An aspartate flanked by a lysine and a leucine sits at the heart of this site on a ricin B lectin domain-containing protein from Paramecium. The binder facing it is a helical minibinder of 63 residues. Every structure and binding outcome here is a computed prediction, with no measurement behind it.

Target sequence: MELGSTPVLISFRPVAAPTRYLAACTNKSRALKDDFDVRCVQEKSNDTYFIIQQVKEKVYVIKSAAKPNHYLFCSNDETRKHEEDFDVRTHQFEEARNNWIIESLGWSVFTIRSETNPNHFLFVATDKSNNLDKDFDVRTQNKENQNNHWYIVSNPTYTTPYPLKHETLIVTFNPAHLPQHSLTIGDTHQSFTDDFSVNVQQNNNQHSKFILDRVTGDAFAIRSFQYPSFYLYVDNKKELNKFHDYDVRFHPVKDLRNIWLIEQTESNHWTIRSLTNPNQYLFAVQDEPKNNSSFPIRAHPFQEDRNQWIIDGLLQY

Starting binder: DREERREELLEQMQEVLQQHQDAMDENEKRNGNGHKYDAETVERFDELFDEMEELLFQYYLLQ

This is the structural model for those sequences.
């Protein structure tokens, strides 16, 4: 198996306030140290992206993507207002307070605690009073509860113009070599009657909209917007021809064949390849000599111009 | 060390993929149809999906 090493930006969203984003606020430095405040903000921006680097088993440093020489750190000083909490900021120094223990609770939910103060968990201070329109404070506290659970979401650089609330993106896919054609769920398949066929067509309608469900990193499930219980998958039972093409359809089963690796090339284009058949790239078959309004979709085992895609977001909410 | 951990995760992912293929093959053997899945197979698919999600997450955290 071969997986790409596309640069990946990370977002942290608190389970207690899942519409908010952890941010290193690069336009709000502290007067004494050029440290940046860390808050949970309402809107995604360059400040809401991070880079995680592992330093040892379960221990990571967390750097601002906007200012990659800045590390998230636990200050070890109690805040003036909350005696047992420690302040969290970013700073430019490599030191032990930059180390965070990140442990999975499953389903992309994690705890994040200071290695230098290992009973202290990163948490969002949600306030039920009159601060509904304000950013939330981020600190560490010496207890584990639901307020210190985080979604950690891997965002491939250049995958989409924006992350969606709840990690669901509604997108269109256009082959880079057929930019006026869109991936489209077709009719019920003639031979596999529980499945839908798939093609590319010049028209853009509800059948050319898809839901990207991020699994993690570059890995996604692709569902039809029109038929949202149907997943794109590679049928790996038989090769279609001597070039090792495989049929691609939509089916109503949730399994590993539904996972696609969506990875950026050096241009502003994407490849889309099967996790279960990781040398199988989604492509639009263009081998007809005349103008067609639609072309077939298959997967094949080599990278070429026909398996480059343009992916655009349609709905933000 | 980081590269060694990545290689271990890729090997574990390949094992999960093989188990998924085995589950599909066992379903076809039991039911004579490789395109319809019984409840036992669907449950196995759910287990393998969760395992793969965790492996993928660990892999991308090493980037």
């Amino acid at each position: 198996m071969e997986l790409g090493s596309t640069p990946v930006l990370i977002s942290f969203r608190p389970v207690a306030a899942p519409t908010r984003y952890l941010a290193a606020c690069t336009n709000k430095s502290r007067a004494l140290k050029d440290d940046f405040d860390v808050r949970c903000v309402q809107e995604k921006s360059n400040d809401t992206y991070f880079i995680i680097q592992q330093v040892k088993e379960k221990v990571y440093v967390i750097k601002s993507a906007a200012k990659p020489n800045h590390y998230l750190f636990c200050s070890n000083d109690e805040t003036r207002k909350h005696e047992e909490d420690f302040d969290v900021r970013t700073h430019q120094f490599e030191e032990a307070r930059n180390n965070w223990i990140i442990e999975s609770l499953g389903w992309s939910v994690f705890t994040i605690r200071s290695e230098t103060n290992p009973n202290h968990f990163l948490f969002v201070a949600t306030d039920k009073s009159n601060n509904l329109d304000k950013d939330f404070d981020v600190r560490t506290q010496n207890k584990e509860n639901q307020n210190n659970h985080w979604y950690i979401v891997s965002n491939p650089t250049y995958t989409t113009p924006y992350p969606l609330k709840h990690e669901t993106l509604i997108v269109t896919f256009n082959p880079a070599h057929l930019p006026q054609h869109s991936l489209t769920i077709g009719d019920t398949h003639q031979s596999f009657t529980d499945d839908f066929s798939v093609n590319v067509q010049q028209n853009n309608n509800q059948h050319s909209k898809f839901i990207l469900d991020r699994v993690t990193g570059d890995a996604f499930a692709i569902r039809s917007f029109q038929y949202p219980s149907f997943y794109l998958y590679v049928d790996n039972k038989k090769e279609l021809n001597k070039f090792h093409d495989y049929d691609v359809r939509f089916h109503p089963v949730k399994d590993l064949r539904n996972i696609w690796l969506i990875e950026q090339t050096e241009s502003n284009h994407w490849t889309i390849r099967s996790l279960t058949n990781p040398n199988q790239y989604l492509f639009a078959v263009q081998d007809e000599p005349k103008n067609n309004s639609s072309f077939p979709i298959r997967a094949h085992p080599f990278q070429e111009d026909r398996n480059q895609w343009i992916i655009d977001g349609l709905l933000q909410y | 060390d980081r590269e060694e951990r990545r290689e271990e995760l890729l090997e574990q992912m390949q094992e999960v993929l093989q188990q998924h293929q085995d589950a599909m093959d066992e379903n076809e053997k039991r039911n004579g149809n490789g395109h319809k899945y019984d409840a036992e197979t669907v449950e196995r698919f759910d287990e393998l999906f969760d395992e793969m999600e965790e492996l993928l997450f660990q892999y991308y955290l090493l980037q």

On binder helix 1, H20 lies against target D255, L256 and R257, while D25 and E28 pair with target K237. The binder's connecting loop reaches target F192, D194 and V253. Helix 2 sets F45 and F49 along target residues 253–259 and extends to target 216–218 through Y60. Each variant is compared with the parent sequence, meaning the best design up to that point.

Carrying G34→A + L61→A, the binder is predicted to attach more firmly. In the loop, A34 rests against target K237, which glycine only grazed; position 61 on helix 2 has no lasting contact before or after. The pose shifts, adding a hydrogen bond from binder H35 to target D235 and a salt bridge from binder E53 to target K165. Alanine may steady the loop, but neither swap can be credited alone. Both enter the parent sequence.

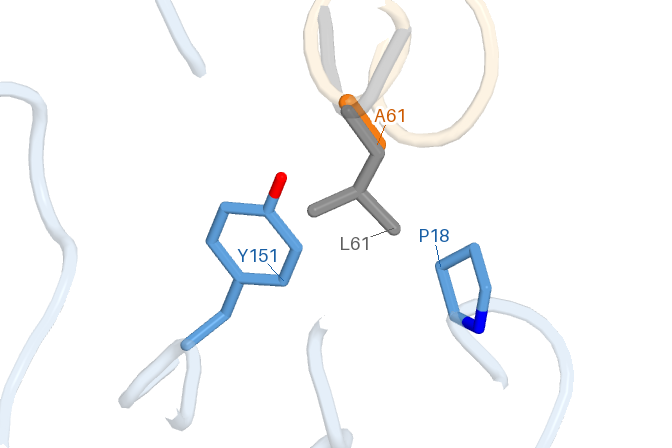
L61→A near target P18 and Y151, with the old binder overlaid on the new pose, the old side chain gray, the new one orange and target residues blue. Here and below, any dashes link polar atoms that lie close in one sampled model; the discussion ignores those that don't recur across predictions.

Binding-wise, the M24→I variant is predicted to be about unchanged. This helix 1 position leans on target R257 with either side chain, so isoleucine seems an adequate nonpolar substitute with nothing extra to offer. M24 stays.

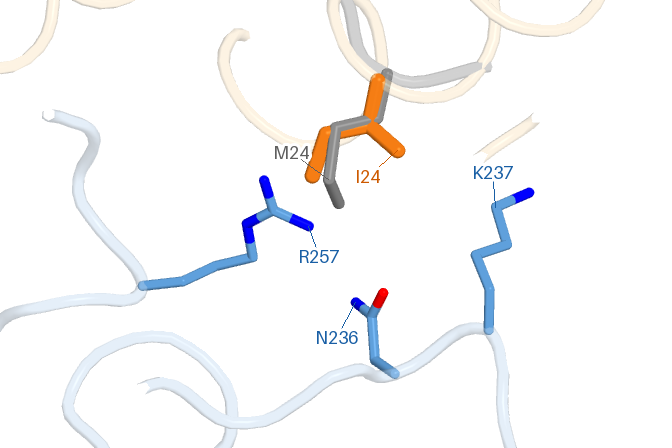
M24→I beside target N236, K237 and R257.

The computed outcome for E28→D + Y60→N, against the parent sequence, is a large loss. On helix 1, D28 keeps the salt bridge to target K237. On helix 2, N60 only skims target T216 and G217, where tyrosine covered both and D218. Binder D25 and A34 also let go of target K237, and binder H35 loses its hydrogen bond to target D235. The missing ring, the shorter acid or both could be responsible, and neither swap is kept.

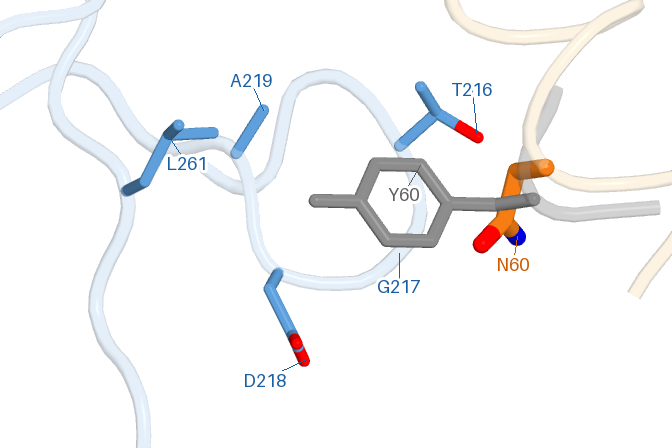
Y60→N with target T216, G217, D218, A219 and L261.

M24→L is predicted to strengthen binding. Leucine sits against target R257, as methionine and isoleucine do, while the salt bridge from binder E53 to target K165 disappears. These contacts do not explain the gain. Leucine may fit better because it is less flexible than methionine and more comfortable in a helix than the β-branched isoleucine. L24 joins the parent sequence.

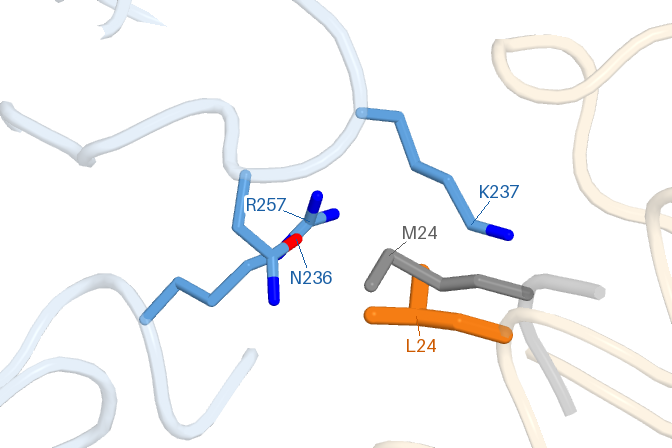
M24→L beside target N236, K237 and R257.

The outcome of H20→K for modelled engagement of the target is a large loss. From helix 1, histidine hydrogen-bonds to target D255 and nestles against L256 and R257; with lysine, the binder cannot be placed reliably. A positive charge might seem suited to an aspartate, but lysine lacks the ring's shape and could be repelled by target R257. H20 is retained.

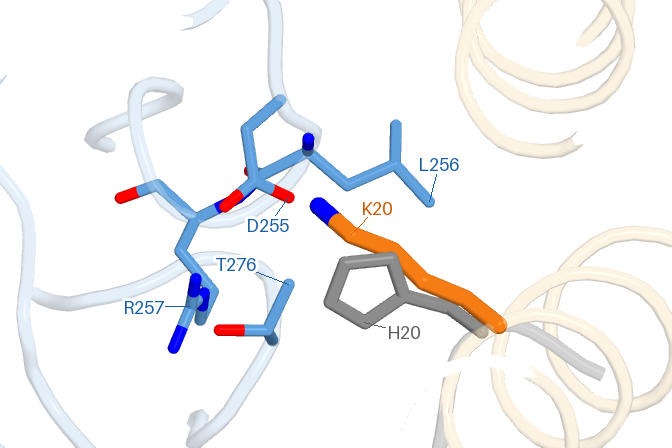
H20→K superimposed on the earlier pose, with target D255, L256, R257 and T276.

With D50→Q, the binder is expected to hold about as firmly as before. On helix 2, D50 forms a salt bridge with target K254, whereas glutamine finds no stable partner. The pose moves, binder D46 also loses target K254, and binder H35 trades packing on target K237 for D235. The charge pairs with K254 therefore look dispensable, but the swap is not adopted.

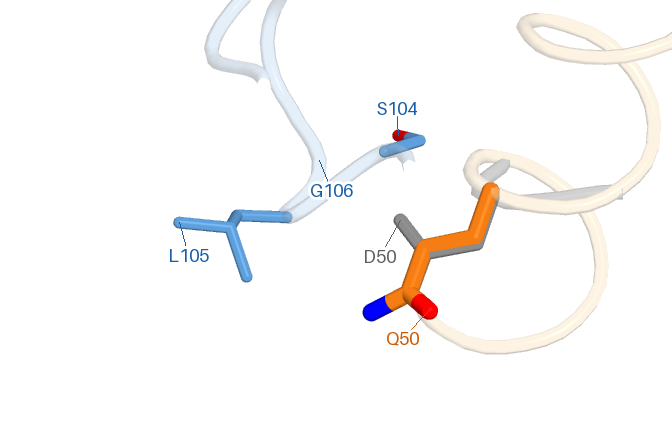
D50→Q with target S104, L105 and G106, the old binder overlaid on the new pose.

In predicted binding, the F57→Y variant is essentially unchanged. Phenylalanine on helix 2 rests on target T216, which tyrosine only brushes. Loosening that contact appears to cost little, and the parent sequence keeps F57.

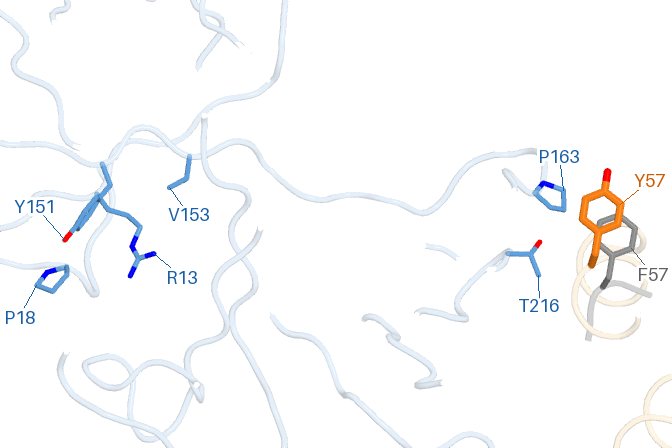
F57→Y among target R13, P18, Y151, V153, P163 and T216.

For F45→D + F49→D, the predicted result is a severe loss. In the parent sequence, F45 covers target V253 and D255, and F49 spans target K254, D255, L256 and I259. The variant has no trustworthy pose. Removing both helix 2 rings and bringing acids toward target D255 plausibly combines lost packing with repulsion, though this variant cannot apportion the damage. Both swaps are dropped.

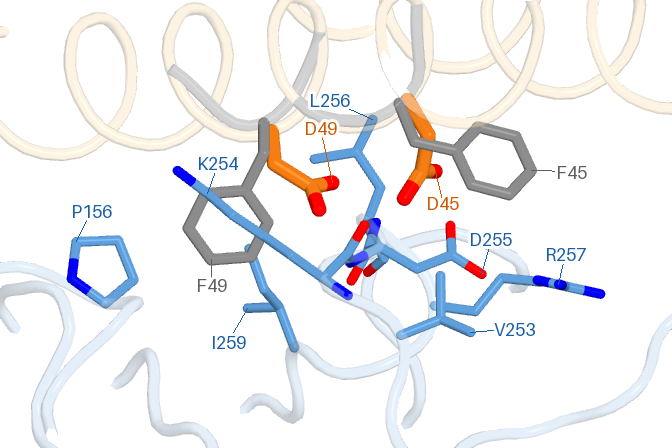
F45→D + F49→D superimposed on the earlier pose, with target V253 through R257 and I259.

F57→L is predicted to leave binding about the same. Leucine preserves the contact with target T216, suggesting that this position does not require an aromatic ring. The parent sequence stands.

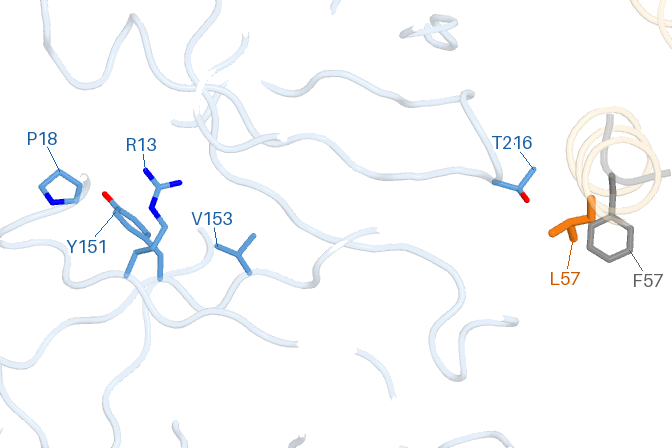
F57→L among target R13, P18, Y151, V153 and T216.

The effect of L17→F on computed engagement is negligible. Either side chain reaches from helix 1 to target T276, while binder H35 slips off target K237 in the variant. The larger ring finds no new partner, which may be why it adds nothing. L17 stays.

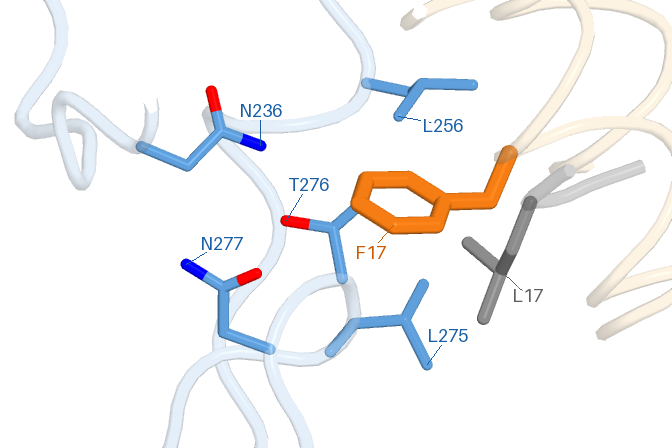
L17→F with target N236, L256, L275, T276 and N277.

Carrying F45→D alone, the binder is predicted to attach far less firmly. Aspartate gives up target V253 and puts its negative charge beside target D255. Binder F49 loses its contact with D255, and binder D50 its salt bridge to target K254. New hydrogen bonds, from binder D45 to the backbone of target L256 and from binder Y37 to target D255, apparently cannot repay the repulsion and lost packing. This swap is damaging even without its earlier partner, and F45 remains.

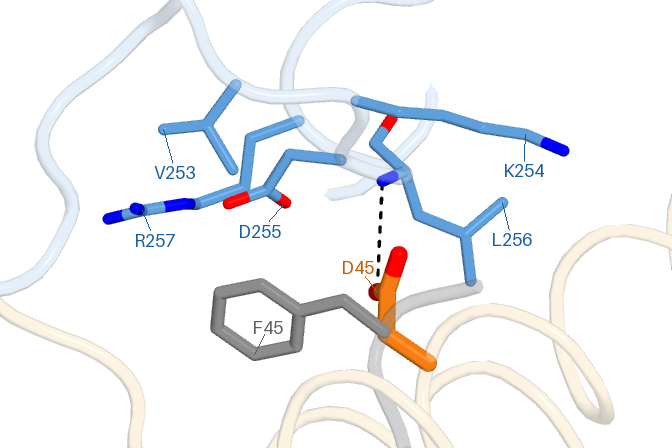
F45→D against target V253, K254, D255, L256 and R257.

Binding-wise, the F45→E + E54→L variant is modelled as greatly impaired. Position 54 on helix 2 has no persistent contact in either form. Glutamate at 45 behaves like aspartate, bonding to the backbone of target L256 while leaving V253 and approaching the like charge of D255. The pose shifts, and binder H20 and H35 lose their hydrogen bonds to target D235 or D255, with H20 giving up the latter. The resemblance to F45→D points to position 45, although E54→L is not tested alone. Neither is carried forward.

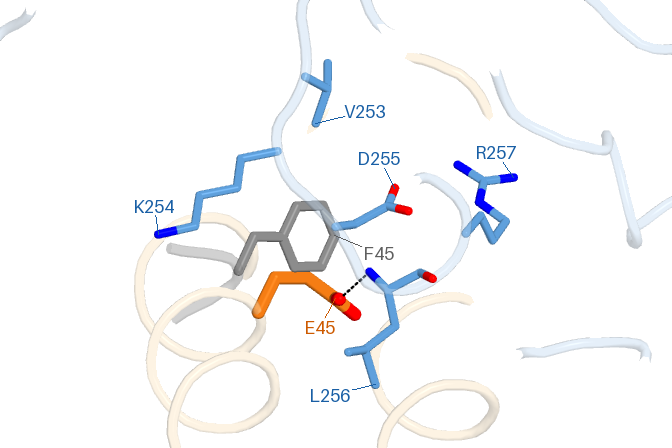
F45→E against target V253, K254, D255, L256 and R257.

The predicted outcome for F49→W, relative to the parent sequence, is a gain. Tryptophan lies across the same target residues as phenylalanine: K254, D255, L256 and I259. Its broader ring probably covers them more fully, enough to outweigh the contacts lost between binder D46 and target K254 and between binder H35 and target K237. W49 becomes part of the parent sequence.

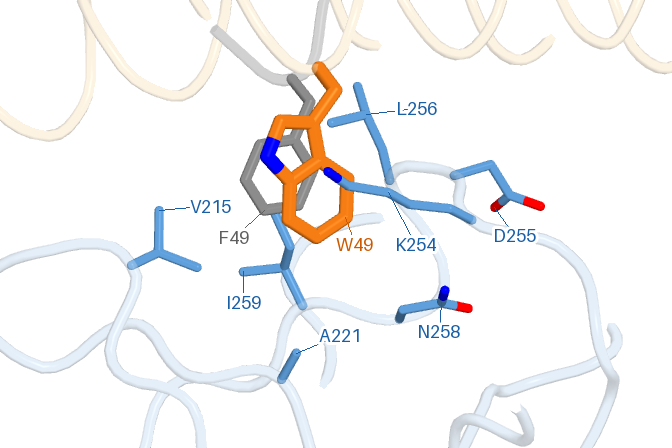
F49→W with target V215, A221, K254, D255, L256, N258 and I259.

W49→K is predicted to weaken binding. Lysine retains target L256 but no longer meets K254, D255 or I259, and it forms no salt bridge with D255. A slender, charged chain seems a poor replacement for a wide ring on this surface. W49 is kept.

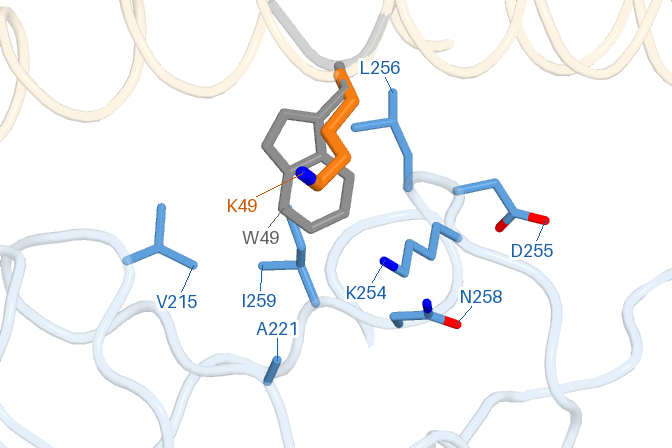
W49→K with target V215, A221, K254, D255, L256, N258 and I259.

The outcome of F57→Y, now alongside W49, is no real change in predicted engagement. In this parent sequence, F57 touches target R13, P18, Y151 and T216. Tyrosine keeps T216 and exchanges the others for target P163 and K165, apparently an even trade. F57 stays.

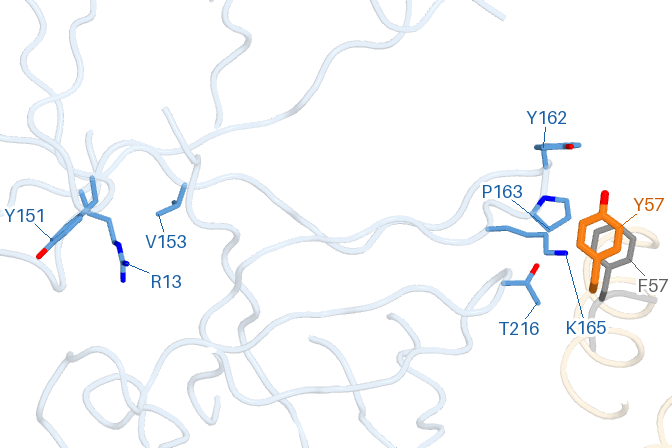
F57→Y among target R13, Y151, V153, Y162, P163, K165 and T216.

With E54→D, the binder is expected to attach about equally firmly. E54 pairs with target R13 in the current parent sequence; the shorter aspartate makes no sustained contact, and the pose shifts. That salt bridge seems to contribute little, and the swap is not taken up.

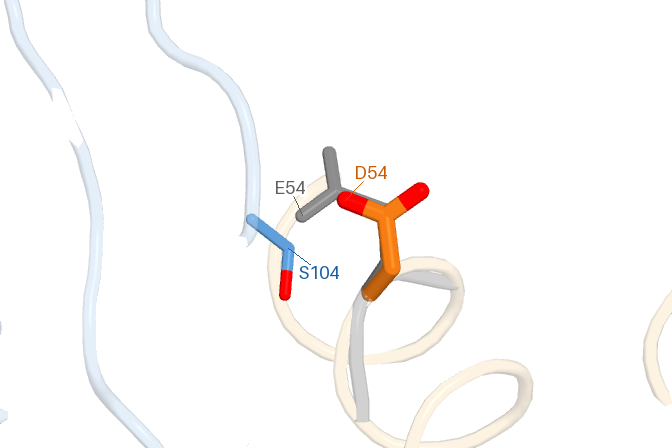
E54→D with target S104, the old binder overlaid on the new pose.

The best design overall carries M24→L + G34→A + F49→W + L61→A. It is predicted to bind far better than the starting binder, and its interface is modelled with confidence.

Final binder: DREERREELLEQMQEVLQQHQDALDENEKRNGNAHKYDAETVERFDELWDEMEELLFQYYALQ

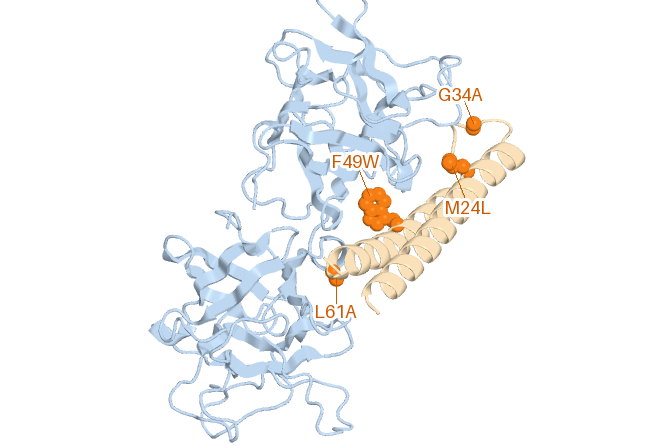
The whole final complex, with the target pale blue, the binder pale orange and side chains that differ from the start as orange spheres.

The predictions favor a binder that surrounds target D255 and its nonpolar neighbors with rings: histidine at 20 for a hydrogen bond and packing, phenylalanine at 45 over target V253, and tryptophan at 49 across target L256 and I259. Against target R257, leucine at 24 is preferred to methionine or isoleucine. Alanines at 34 and 61 are supported only as a pair. Binder E28, by target K237, and Y60, on target 216–218, are best preserved, since changing them together is very costly.

The models are more permissive at binder 17, which accepts leucine or phenylalanine, and at 57, which also takes tyrosine. The salt bridges from binder 50 and 54 appear optional. What the predictions disfavor is trading the central rings for charges, whether an acid at 45 or a lysine at 20 or 49, even when the new side chain offers a hydrogen bond or a charge opposite to that of target D255.